# Tuning a minibinder against a Burkholderiaceae histidine kinase

The target is a multi-sensor hybrid histidine kinase from Burkholderiaceae, possibly just one domain of it.

Target sequence: MKTVLLVDDDPATIEAWTICMQEADCDVLCAYDGNAALALLAEHSVDIVVSDWMMPGLGGALLCQTMKNDNSLARIPFLMISGHPHPPAFVSYDGYLQKPVDMETLLSAVNRLCAAKTRPLY

Starting minibinder: SSREEQIREVKREIKRLKRMFKDFMKMMRREEKNMLNADPGMSEEKKAAIRALYKKAMKQLREKYDQVLAEKEARLAELQ

Modelled complex:
Amino acid sequence: MKTVLLVDDDPATIEAWTICMQEADCDVLCAYDGNAALALLAEHSVDIVVSDWMMPGLGGALLCQTMKNDNSLARIPFLMISGHPHPPAFVSYDGYLQKPVDMETLLSAVNRLCAAKTRPLY
Amino acid sequence: SSREEQIREVKREIKRLKRMFKDFMKMMRREEKNMLNADPGMSEEKKAAIRALYKKAMKQLREKYDQVLAEKEARLAELQ
């Protein structure tokens, strides 16, 4: 069973994504900003982070870079979600989806990124 | 011609990359300022930690931006 950390400042988005992930038999952790996300990452084993880019406080880009700088967190896939039509090539996310994101597309991306993490390195 | 179209596309990509990086750095500085101002009673030690976190992240983003820009400029030079 995968543990998904959902990070977004919009409660309606978190609620919708939580339902989607739970229907796919994922355990879900929720954070409303990057600071709360980092606190949860310190306390829980997380298989993937799904984060909005634009949030009040610690945003998705800083969250992503902070995770990549921590050896215990660097291998966790990071799926960035944003309303911006062009993904920022200078941020180290592992996947990018443009809003609005339908539930099938979100789940497909989560499954793909988690599968890539577990592949043999040969 | 097709080469000329490729040159125009790479030039557009470079312009977009530069604009996006500028806007992104401005956003990062605004986020830092907002975090530092959110708690007037914040210790100087905590403020220094926040500043260091943003400084490191912005430096890493800048380094990757420089790498991506150099790659696009090299491609443009090959096409010209």

Every structure and outcome here is a computed prediction, not a lab measurement.

## 1. M20Q

Applied to this binder, M20Q is predicted to be beneficial for binding. The methionine, on binder helix 1, lies against the target's H84, H86, P88 and F90. Glutamine keeps the F90 contact and hydrogen bonds to the backbone of H86. Loops often leave backbone groups exposed, so an amide of similar reach plausibly fits better than a greasy side chain. This variant becomes the current lead.

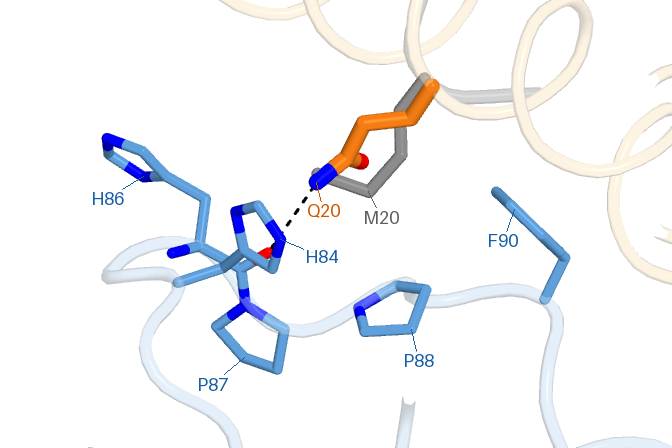
M20Q, with the old side chain in gray, the new one in orange, and target residues H84, H86, P87, P88 and F90 in blue. The close-ups each come from a single predicted structure, whose polar contacts are dashed; some don't hold up in repeat predictions, and the text doesn't count them.

## 2. E73K

The E73K variant seems, in the prediction, to bind about as strongly as the current lead. Neither side chain at this helix 2 position has a steady target contact, which likely explains why reversing the charge matters so little. E73 stays.

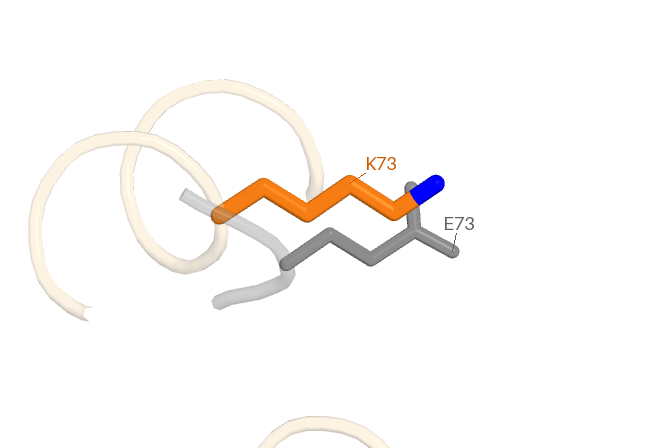
E73K, with no target residue close enough to draw.

## 3. V10L

The predicted outcome for V10L, next to the current lead, is a wash. Neither valine nor the larger leucine engages the target from this spot early in helix 1, and V10 stays.

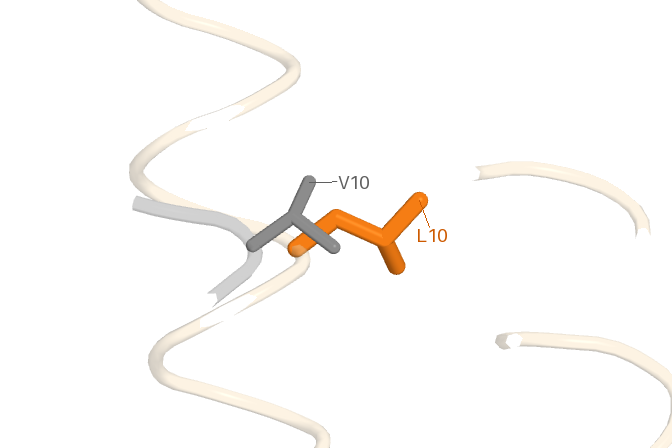
V10L, with no target residue nearby.

## 4. F21K

Once F21K is introduced, the binder is predicted to become much weaker. F21, on helix 1, rests against the target's F90, and with lysine there is no reliable bound pose. A flexible, charged chain is probably a poor substitute for a ring in this hydrophobic contact. F21 is kept.

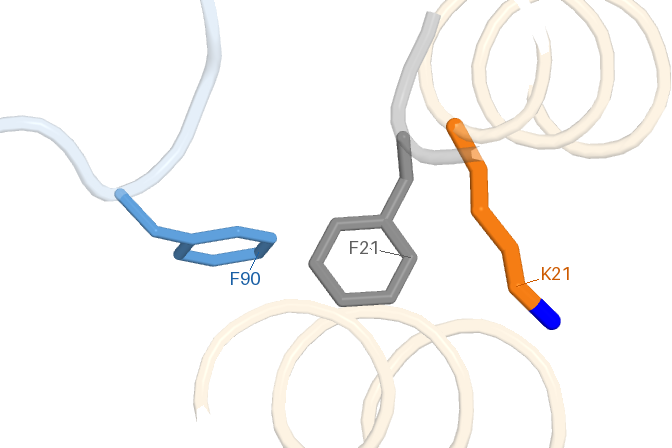
F21K beside the target's F90.

## 5. Q20A/L61V

Compared with the current lead, the binder carrying Q20A/L61V shows a large predicted loss of affinity. Alanine cannot make Q20's side-chain hydrogen bond, and valine has less reach than L61, which extends from helix 2 to the target's Q65, F90 and V91. No convincing complex emerges. Either truncation could be responsible, and both are dropped.

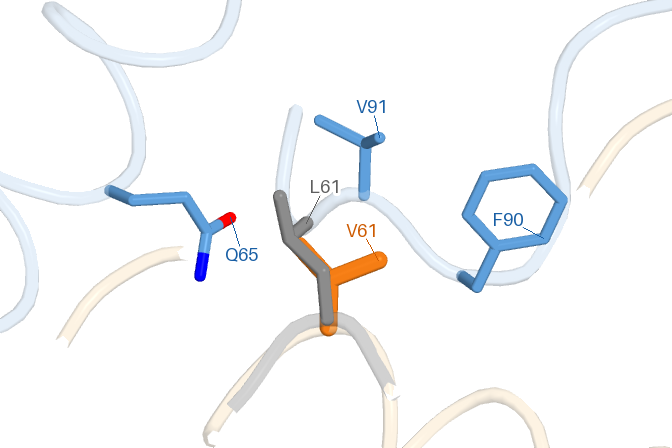
L61V with target residues Q65, F90 and V91.

## 6. L17W

In the presence of L17W, predicted binding is sharply diminished. L17 sits a helical turn from F21 and also touches the target's F90. The tryptophan variant cannot be placed on the target with confidence, perhaps because the bulky indole crowds a snug site. L17 stays.

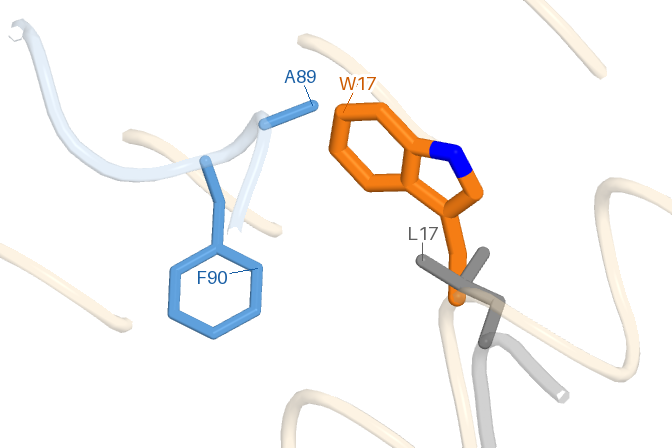
L17W with target residues A89 and F90.

## 7. Q20T

Q20T is predicted to be detrimental to binding. Threonine still touches the target's F90 but loses the hydrogen bond to the H86 backbone. Polarity alone seems insufficient, since the side chain probably also needs glutamine's length. The lead keeps Q20.

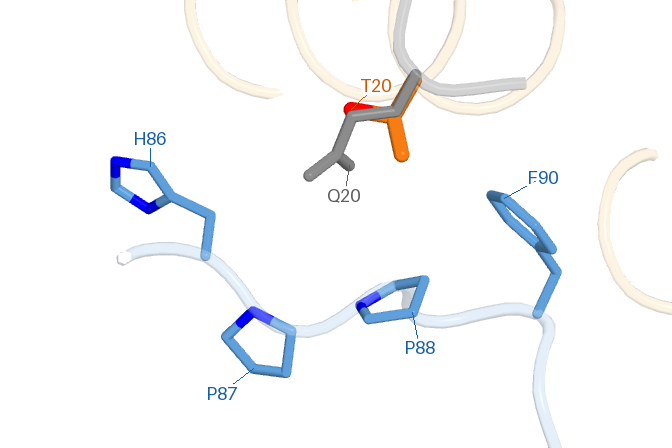
Q20T with target residues H86, P87, P88 and F90.

## 8. Y54V

The Y54V variant looks set to bind about as strongly as the current lead, by prediction. On helix 2, tyrosine leans on the target's L62, which valine only grazes. Meanwhile the binder's M35 picks up L62 and its L53 reaches the target's T66, possibly making up the difference. Y54 is retained.

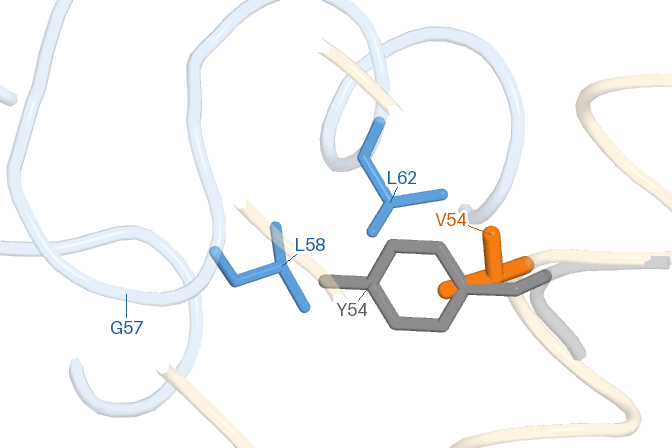
Y54V with target residues G57, L58 and L62.

## 9. E31T/V68Y

For E31T/V68Y, the computed outcome against the current lead is a large loss. On helix 1, E31 only brushes the target's M55, G57, L58 and G59 in the lead, while threonine settles against G57. On helix 2, tyrosine keeps V68's contact with the target's A89 and adds F90. The binder's Q20 also gains P88.

These added contacts do not explain the loss, and the two substitutions cannot be judged separately. Neither is carried forward.

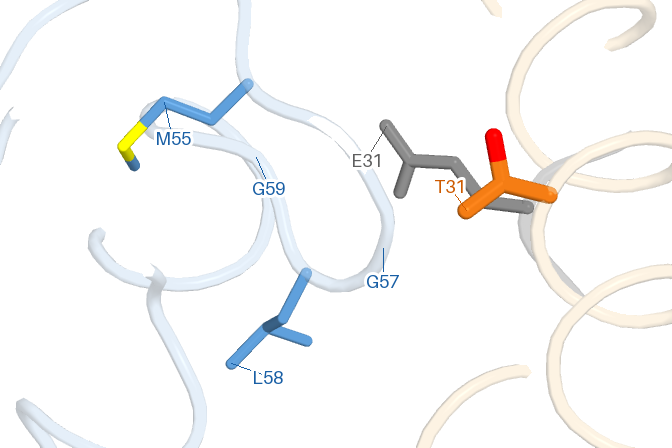
E31T with target residues M55, G57, L58 and G59.

## 10. F21N

With F21N in place, the binder is expected to become far weaker. Like lysine, asparagine leaves no trustworthy pose where phenylalanine met the target's F90. It is uncharged, so the shared problem is probably the missing hydrophobic ring. F21 stays.

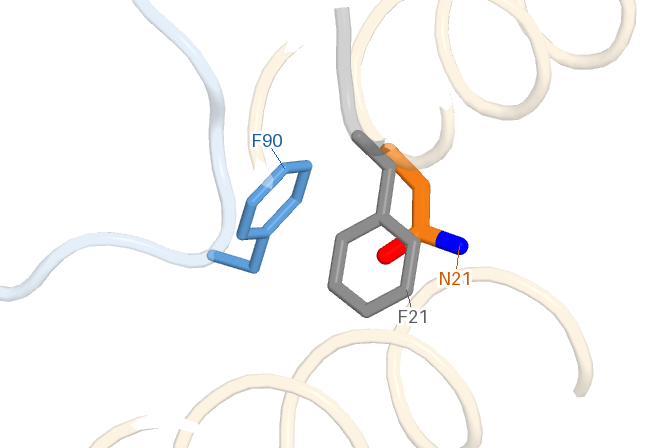
F21N next to the target's F90.

## 11. Q20K/Y65H

Relative to the current lead, Q20K/Y65H brings a steep drop in predicted affinity. Lysine replaces the amide that bonds to the target's H86 backbone, and on helix 2 a smaller, more polar histidine replaces the tyrosine lying against the target's F90. The binding pose becomes uncertain. Either change might disturb the packing around F90, and both are discarded.

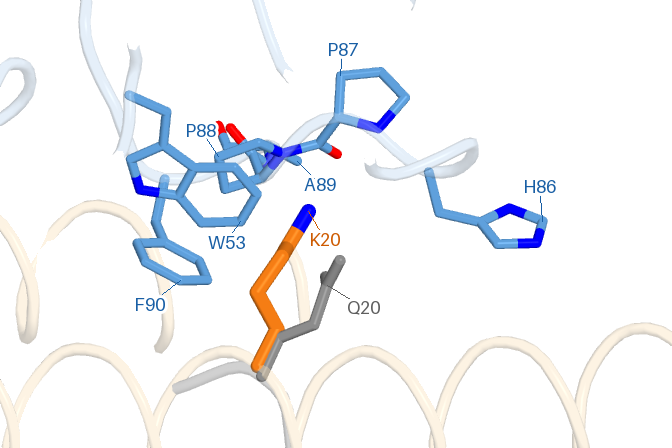
Q20K, laid onto the earlier design's pose, with target residues W53, H86, P87, P88, A89 and F90.

## 12. E31F

With E31F present, modelled binding appears diminished. The ring only skims the target's M54, M55 and G57, so its bulk buys little packing. Elsewhere, the binder's Y54 gains a hydrogen bond to the G57 backbone, while its F24 loses the target's V91. This glycine-rich loop may offer no pocket for an aromatic group. E31 remains.

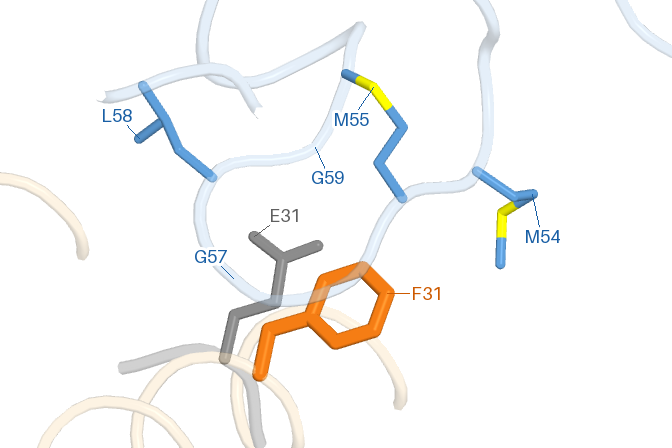
E31F with target residues M54, M55, G57, L58 and G59.

## 13. Q60M

Applied to the current lead, Q60M is predicted to be neutral for binding. Q60, on helix 2, hydrogen bonds to the target's N69, whereas methionine lies against the target's K68 and N69. The packing seems to be an even trade for the bond, and Q60 stays.

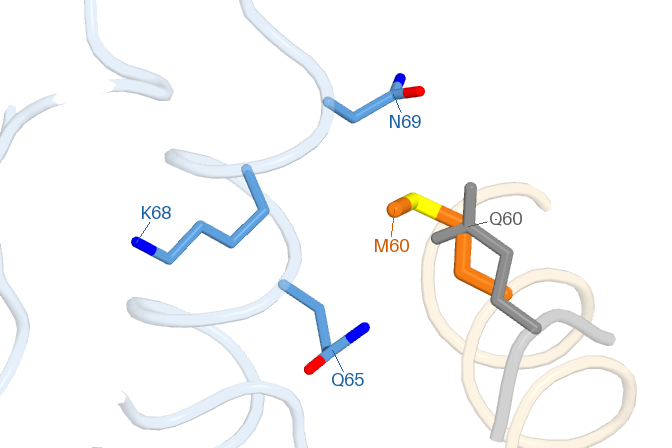
Q60M with target residues Q65, K68 and N69.

## 14. F24L/L61F

The F24L/L61F variant is predicted to bind more strongly than the current lead. The pair effectively moves a ring from helix 1 to helix 2. L24 keeps the target's W53, A61 and F90 but gives up V91. F61 keeps the target's Q65, F90 and V91 and adds A61. The binder's A57 and Q60 now also press on Q65, and its Q20 on P88.

Both positions face the same hydrophobic patch, so shrinking one may make room for enlarging the other. Neither can take the credit alone, and both enter the new lead.

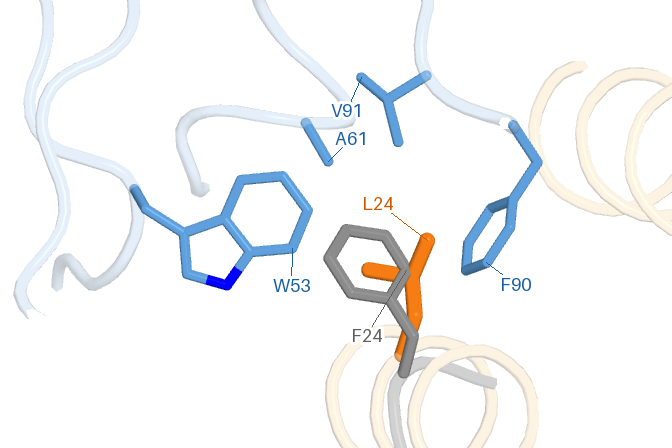
F24L with target residues W53, A61, F90 and V91.

## 15. M28L

Against the current lead, the predicted outcome for M28L is a gain. M28, on helix 1, sits against the target's L62, while leucine makes only glancing contact. The binder's L24 also loses the target's A61, and its F61 loses F90. The contacts do not account for the improvement, though a less flexible, helix-friendly leucine might steady the binder itself. L28 joins the lead.

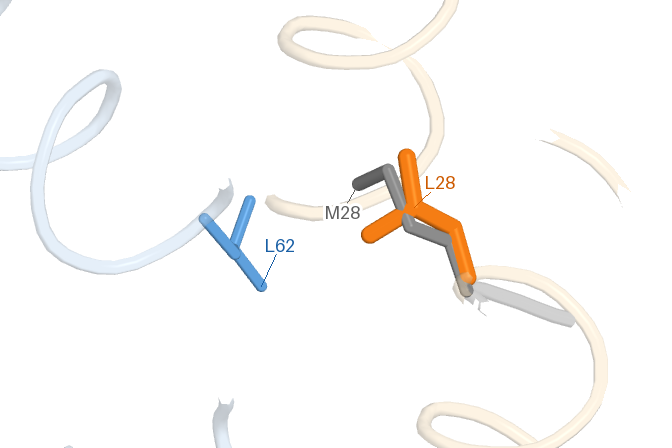
M28L beside the target's L62.

## 16. K33R

Once K33R is introduced, the binder is predicted to be neither tighter nor weaker. This helix 1 substitution preserves the positive charge, and neither residue makes lasting contact with the target. K33 stays.

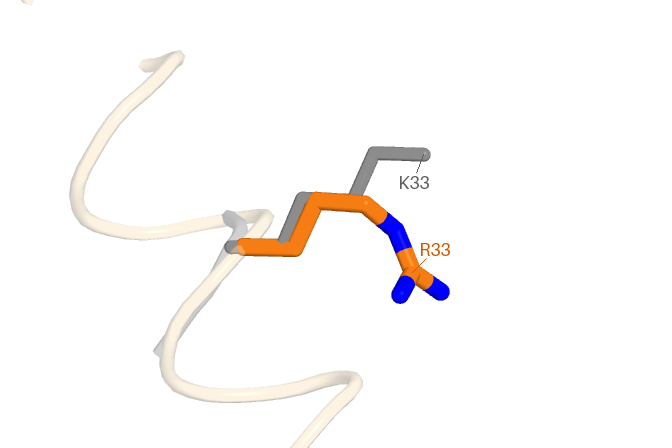
K33R, with no target residue within drawing range.

## The resulting design

The best design is the lead from step 15, carrying M20Q/F24L/M28L/L61F. It is predicted to bind far better than the starting binder, with a confidently modelled interface.

Final sequence: SSREEQIREVKREIKRLKRQFKDLMKMLRREEKNMLNADPGMSEEKKAAIRALYKKAMKQFREKYDQVLAEKEARLAELQ

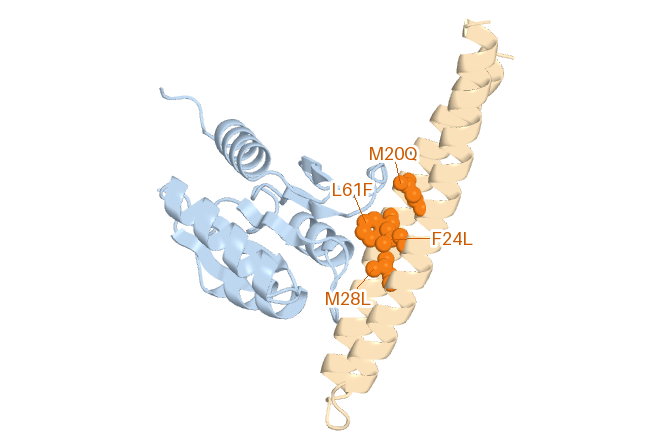
The final complex, with the target in pale blue, the binder in pale orange, and side chains that differ from the start as orange spheres.

## What this target wants

The predictions favor a mostly hydrophobic cradle for the target's F90, formed by the binder's L17, Q20, F21, L24, K64 and Y65. Position 21 does best with its aromatic ring, and position 17 with a medium-sized aliphatic chain. At position 20, glutamine is the best residue tried, probably because it reaches the target's H86 backbone.

Next door, the predictions favor L24 and F61 as a pair, covering the target's W53, A61, Q65 and V91 between them. They also prefer leucine to methionine at binder position 28, for reasons that remain unclear. E31 is worth keeping, and in the final model it hydrogen bonds to the target's G59 backbone.

Binder positions 54 and 60 tolerate valine and methionine respectively, and the substitutions at 10, 33 and 73, away from the interface, make little predicted difference. The predictions argue against lysine or asparagine at 21, tryptophan at 17, threonine at 20 and phenylalanine at 31. Q20A/L61V, E31T/V68Y and Q20K/Y65H are also disfavored, though only as pairs.